The target is a cold-shock protein, a member of a family of small β-barrels that bind single-stranded nucleic acids.

Target sequence: MANGTVKFFNQDKGFGFITPDDGGQDVFVHVSAVQGSTPLRDGQKVSYDLGQDRKTGKSKAENVRAI

The binder is a 115-residue nanobody, which starts as: QVQLQESGGGLVQAGGSLRLSCAASGSTVEGNIMTWYRQAPGKQREWVATMLDAGKIHYASSVEGRFTLSRDNAKNTVYLQMNSLKPEDTAVYYCNLMEGDDDYWGQGTQVTVSS

Computed backbone of the complex, before any changes:
Amino acid sequence: MANGTVKFFNQDKGFGFITPDDGGQDVFVHVSAVQGSTPLRDGQKVSYDLGQDRKTGKSKAENVRAI
Amino acid sequence: QVQLQESGGGLVQAGGSLRLSCAASGSTVEGNIMTWYRQAPGKQREWVATMLDAGKIHYASSVEGRFTLSRDNAKNTVYLQMNSLKPEDTAVYYCNLMEGDDDYWGQGTQVTVSS
């Protein structure tokens, strides 16, 4: 659905942020939303679906894949 | 229970500075992950800056070089020093504390930057 670049991903805490390619707002990503076994790294290009956290309504990335 | 209280917002001219505070109770800012978000009318909450539990700090590209995140463990408070403010920085600023899988949010403080 969307493409972006990982701004940072902290392996120990299991989260980071993605900067969208289209110049939109940076998007939260949790490790549980990452597809496959390859860890995300800073600067990694990804595809993802835009979703929302049910508790807060904050945007978050879902189905995140390295590309 | 964890509570967060933001303060320090206000009206400021473009090019000016503000310092936001987020005081925590029921948990500590040290050892947890502290994040500032902001939300302008009609937009989703935008990430601003994160301080990891060990003190490493990351900034969104839109604010890097202008904003500085810090903490005072004795006061259980994090600060966001905002310099060179632009009208585009106008938003409600929210403090977030992540403790394990749980997110805690404050009620926000309004920052308005006039041109």

The site lies mostly on the target's strands, where Phe8, Phe15, Phe17 and Phe28 form an aromatic patch accompanied by Lys7, Lys13 and Lys58. The nanobody meets it with both its CDR loops and its framework. Numbering runs sequentially along each chain and follows no antibody scheme.

All structures and binding outcomes here are computed, not measured. Each design is made from the best one so far, called the parent.

## Design 1: D103R

Problem: Would D103R be expected to bind less well than the parent?

Solution: Yes, predicted binding is weaker. Binder Asp103, in CDR3, forms a salt bridge with target Lys58. With arginine there, the complex cannot be modelled reliably. A likely reason is that an attractive pair has become two positive charges.

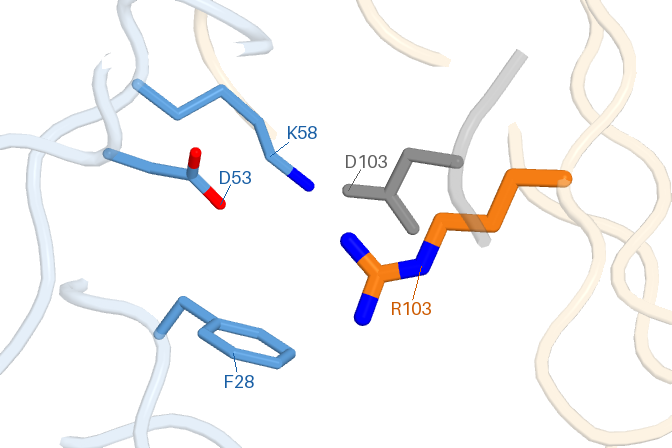
D103R beside target Phe28, Asp53 and Lys58, with the old side chain gray, the new one orange and target residues blue. In every panel, a dashed line is a polar contact in that particular model; the description keeps to bonds found in a majority of the models.

## Design 2: L52F+H58I

Problem: Is L52F+H58I a predicted improvement over the parent?

Solution: No, it's on par, and the parent stays. In CDR2, Leu52 touches target Phe15 and His58 touches target Phe8. The new Phe52 adds Phe8 and Ile58 adds Phe17, but binder Trp47 loses Phe8. The packing may simply be redistributed.

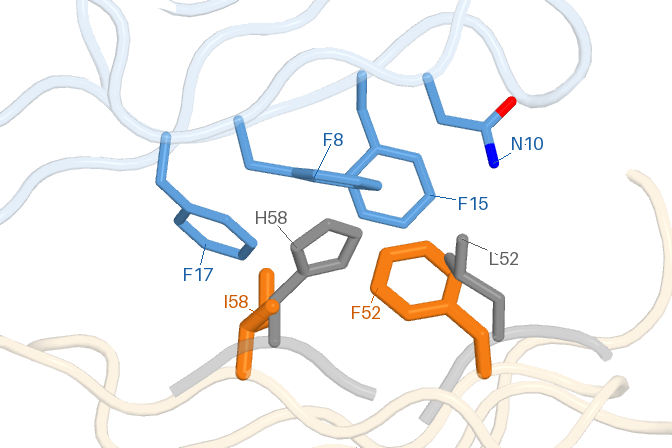
L52F+H58I with target Phe8, Asn10, Phe15 and Phe17.

## Design 3: T50W+Y59D

Problem: Is T50W+Y59D modelled to bind more tightly or more loosely?

Solution: More loosely. These CDR2 residues originally just graze the target, Thr50 at Phe17 and Tyr59 at Lys7, and the variant has no dependable placement. Tryptophan may be too bulky, or losing the tyrosine may unsettle the loop; the two effects cannot be separated.

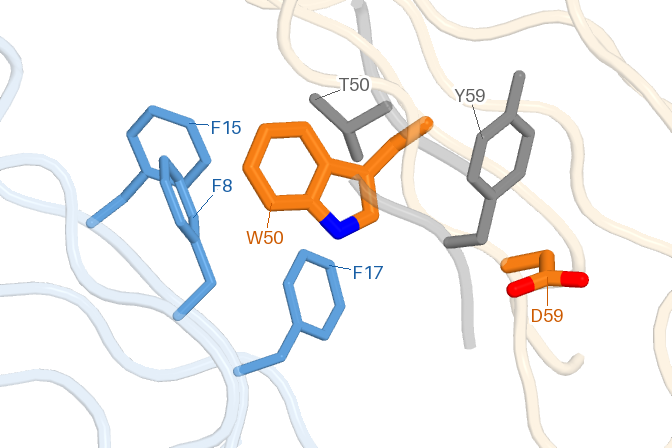
T50W+Y59D with target Phe8, Phe15 and Phe17.

## Design 4: T50L

Problem: Does T50L gain or lose predicted affinity?

Solution: Neither, so it is not kept. Where threonine skims target Phe17, leucine rests against Phe8 and Phe15. A greasy side chain suits those rings chemically, yet the added contacts bring no clear benefit.

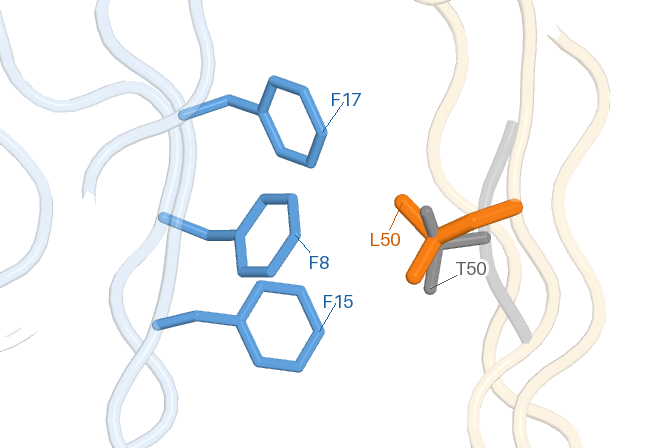
T50L with target Phe8, Phe15 and Phe17.

## Design 5: D102S

Problem: After D102S, does predicted binding go down?

Solution: No, it stays level, and the parent stands. Neither aspartate nor serine at this CDR3 position holds a steady contact with the target, which suggests this charge is dispensable.

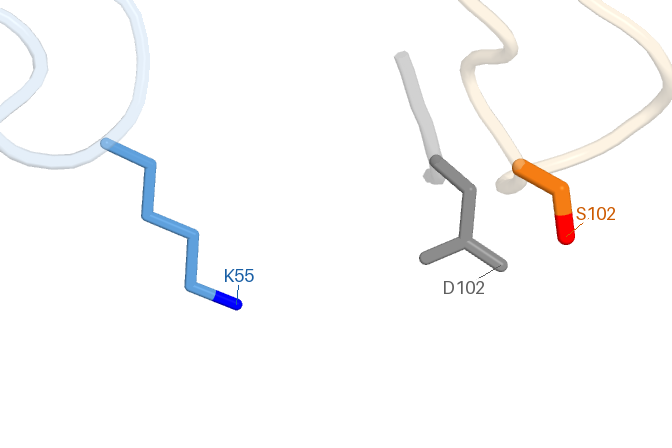
D102S with target Lys55.

## Design 6: H58Y

Problem: Would H58Y be expected to bind less well than the parent?

Solution: No, about as well, and histidine stays. Both side chains lie against target Phe8, so one ring seems to do the other's job.

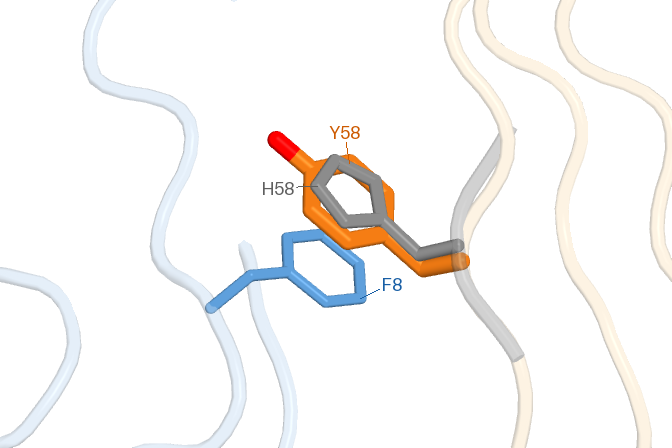
H58Y with target Phe8.

## Design 7: I33P

Problem: Is I33P an improvement in predicted binding?

Solution: Yes, a large one, and it becomes the parent. Proline in CDR1 touches target Lys13 and Phe15, just as isoleucine does. The new contacts appear in CDR2: Thr50 meets target Phe8, binder Asp53 settles against Lys13, and the Tyr59 backbone hydrogen-bonds to Lys7. Proline restricts the backbone, and may hold CDR1 in a shape that helps its neighbors seat.

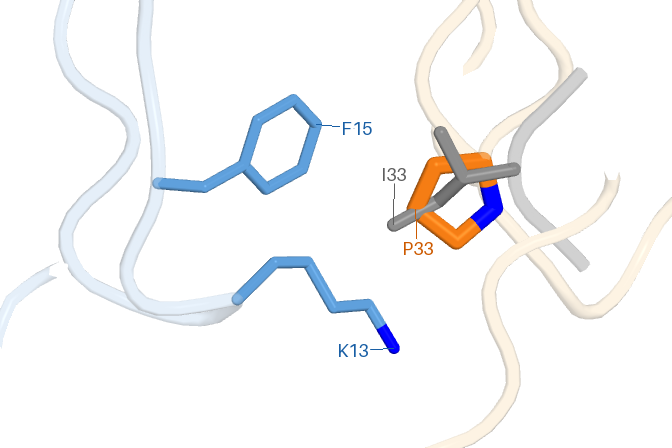
I33P with target Lys13 and Phe15.

## Design 8: D53S

Problem: Is D53S modelled to bind more tightly or more loosely than the new parent?

Solution: Much more loosely. Binder Asp53 lies against target Lys13 and forms a salt bridge with it. Short, neutral serine hardly reaches the lysine, so the lost pairing is a plausible cause.

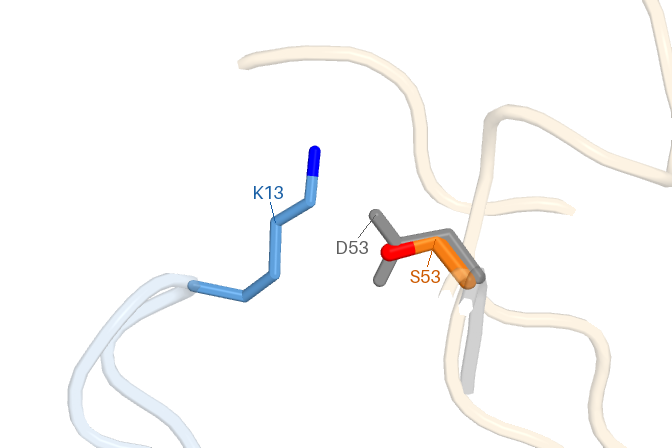
D53S with target Lys13.

## Design 9: G31E

Problem: Does G31E gain or lose predicted affinity?

Solution: Neither, and glycine stays. This CDR1 position only brushes target Lys13 before and after. Putting an acid near a lysine does not guarantee a salt bridge.

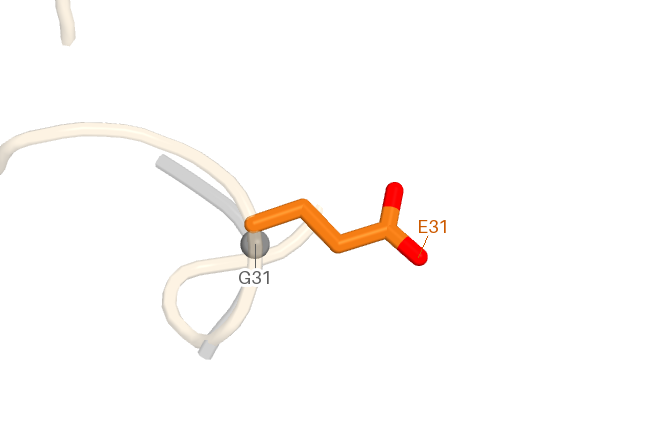
G31E, with no target residue close enough to draw.

## Design 10: D53Y+D103Q

Problem: After D53Y+D103Q, does predicted binding go down?

Solution: Yes, sharply. The binder gives up the acids that pair with target Lys13 and Lys58, and no trustworthy model of the complex emerges. That fits the earlier losses at both positions, though neither change can be blamed alone.

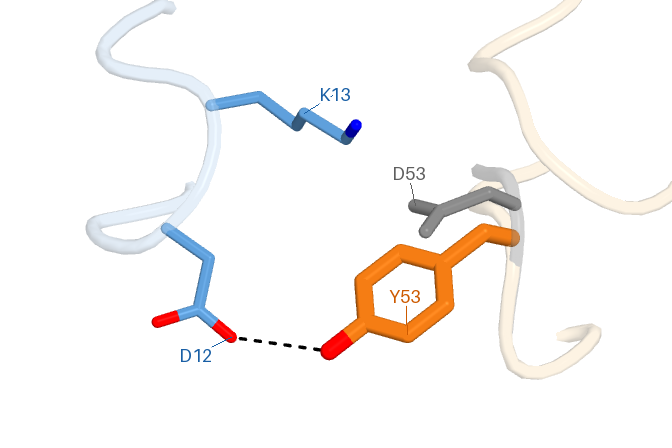
D53Y with target Asp12 and Lys13.

## Design 11: L52F

Problem: Would L52F alone be expected to bind less well than the parent?

Solution: No, it is predicted to bind better, and it is carried forward. In this parent, Leu52 touches target Asn10 and Phe15. Phenylalanine keeps both and adds Phe8 and Lys13, apparently outweighing contacts lost by binder Thr50 and Tyr59. Its broad ring suits aromatic neighbors and a lysine's long side chain. The neutral result in design 2 came with H58I and without Pro33, so context seems to matter.

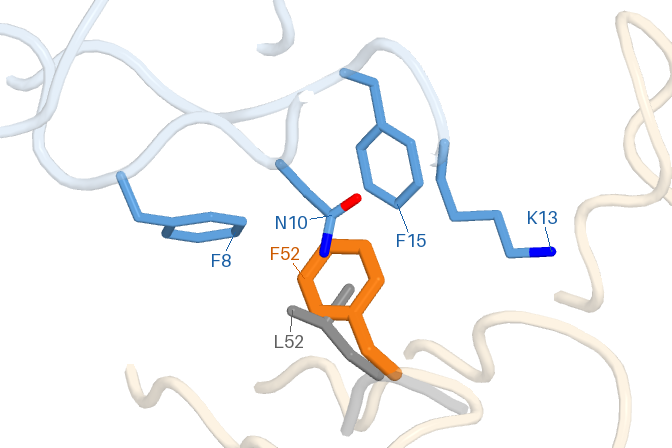
L52F with target Phe8, Asn10, Lys13 and Phe15.

## Design 12: A54P+D103E

Problem: Is A54P+D103E a predicted improvement over the parent?

Solution: Yes, and both changes are kept. Position 54 in CDR2 has no lasting target contact either way. Glu103 preserves the salt bridge to target Lys58, though it approaches the like charge of target Asp53. The binder's Gly31 backbone gains a hydrogen bond to target Lys13, while its own Asp53 loses the salt bridge there. These mixed contacts don't explain the gain, which could come from either change.

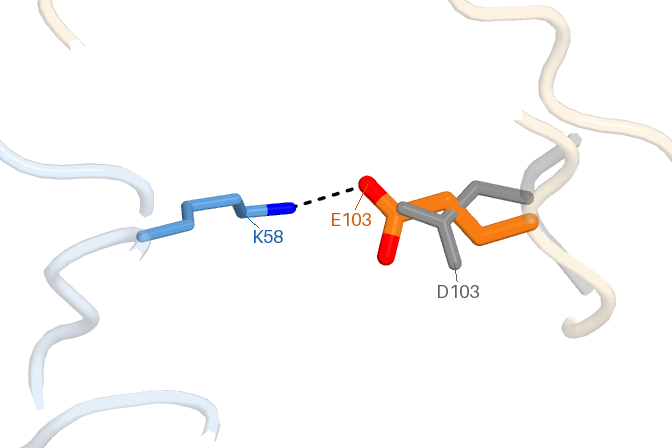
D103E with target Lys58.

## Design 13: F52Y+H58Y

Problem: Is F52Y+H58Y modelled to bind more tightly or more loosely?

Solution: Far more loosely. Binder Tyr52 keeps target Phe8 and Asn10 but lets go of Lys13 and Phe15. Position 58 touches Phe8 as before. The contacts point toward position 52, but a paired change cannot settle that.

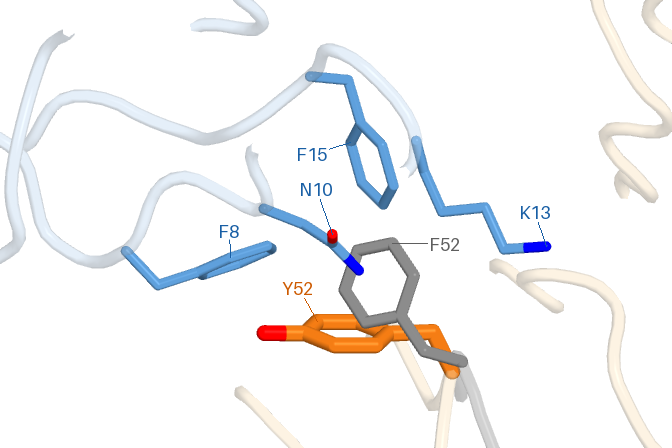
F52Y with target Phe8, Asn10, Lys13 and Phe15.

## Design 14: F52Y

Problem: Does F52Y by itself gain or lose predicted affinity?

Solution: It loses a great deal. Contacts with target Lys13 and Phe15 vanish again, so this change suffices for the drop. Tyrosine adds only a hydroxyl, which may lack room or a hydrogen-bond partner and so displace the ring.

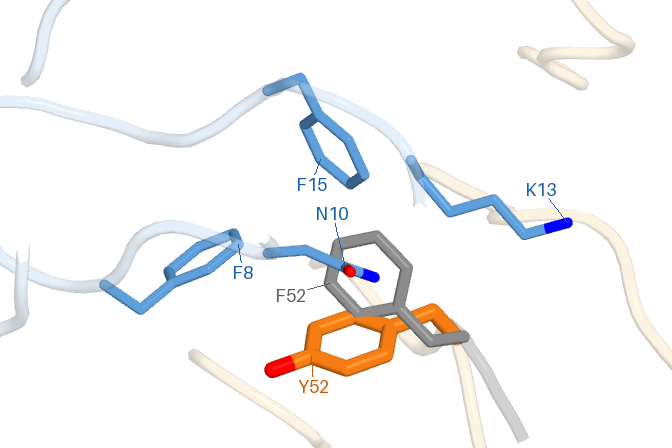
F52Y with target Phe8, Asn10, Lys13 and Phe15.

## Design 15: E103W

Problem: After E103W, does predicted binding go down?

Solution: Yes, steeply. Tryptophan reaches target Phe28 but gives up the salt bridge to Lys58. Binder Tyr37 also loses Lys58, and Trp105 loses target Thr56. An extra aromatic contact appears to be a poor trade for the charge pair.

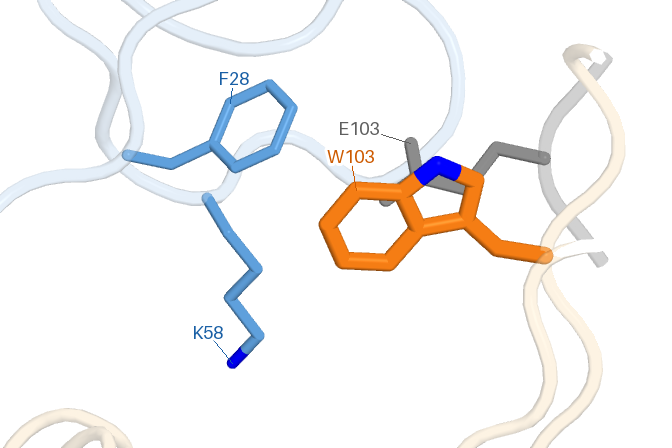
E103W with target Phe28 and Lys58.

## Design 16: D102G

Problem: Would D102G be expected to bind less well than the parent?

Solution: No, about as well, and the parent stays. Like aspartate and serine before it, glycine makes no stable target contact from this position.

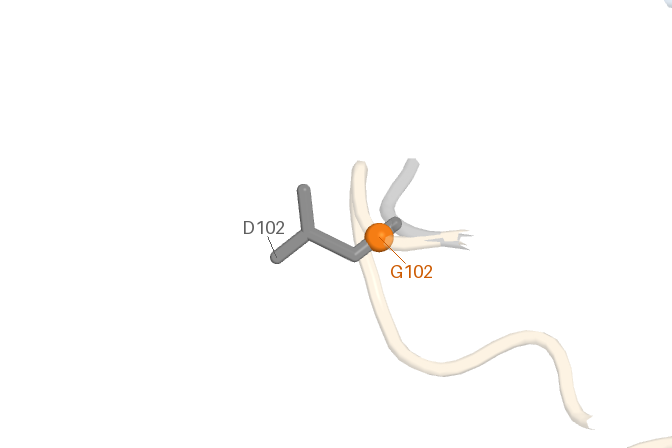
D102G, with no target residue close enough to draw.

## Design 17: G31K+E103L

Problem: Is G31K+E103L an improvement in predicted binding?

Solution: No, it's a large step backward. Binder position 31 loses its backbone hydrogen bond to target Lys13, and Leu103 only grazes target Lys58 where glutamate forms a salt bridge. Either loss could matter, and new polar contacts from binder Tyr37 and Glu64 evidently don't compensate.

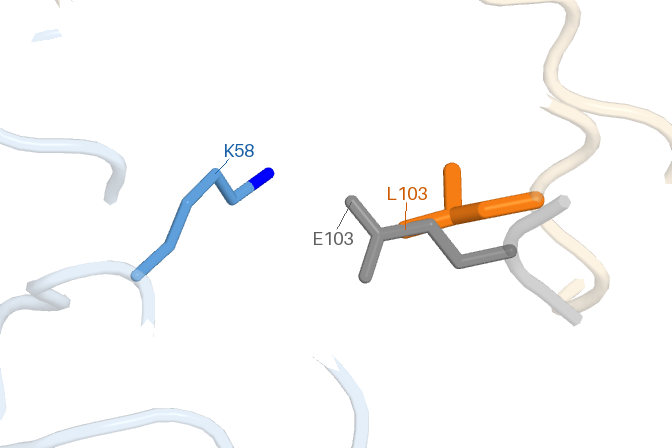
E103L with target Lys58.

## The resulting nanobody

The best is design 12, carrying I33P+L52F+A54P+D103E. Its interface is confidently modelled, and it is predicted to bind far better than the start.

Final sequence: QVQLQESGGGLVQAGGSLRLSCAASGSTVEGNPMTWYRQAPGKQREWVATMFDPGKIHYASSVEGRFTLSRDNAKNTVYLQMNSLKPEDTAVYYCNLMEGDDEYWGQGTQVTVSS

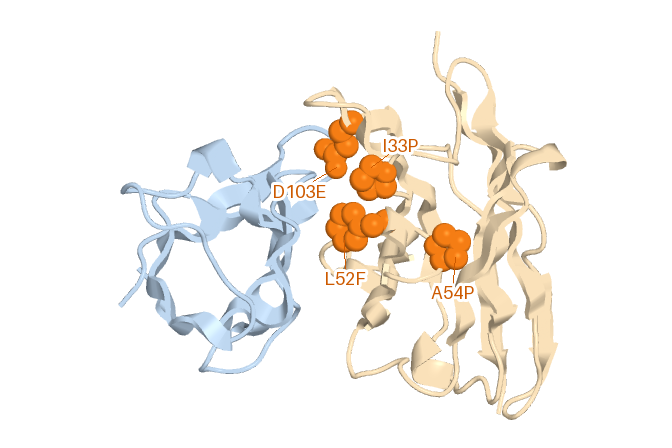
The whole final complex, with the target pale blue, the binder pale orange and side chains that differ from the start as orange spheres.

## What this target wants

The predictions favor a nonpolar cover for the target's phenylalanines, with suitable partners for its lysines. The binder's framework supplies a base: Trp47 spans target Lys7, Phe8, Phe17 and Asp26, Tyr37 and Trp105 lie against Lys58, and Ser61 hydrogen-bonds to Lys7. In CDR3, Met98 covers target Phe15 and Asp101 hydrogen-bonds to His30. None of these binder positions was varied.

Among the positions tested, the predictions favor proline at 33 and phenylalanine at 52, both against target Lys13 and Phe15, and an acid at 103 facing Lys58. Glutamate there is favored together with proline at 54. Binder Asp53 looks worth keeping, although its salt bridge is absent from the final model. Position 102 is tolerant, and added contacts from 50 or 58 bring no clear gain.

The predictions disfavor tyrosine at 52, serine at 53, the T50W+Y59D pair, and every tested design that puts a neutral or positive side chain at 103.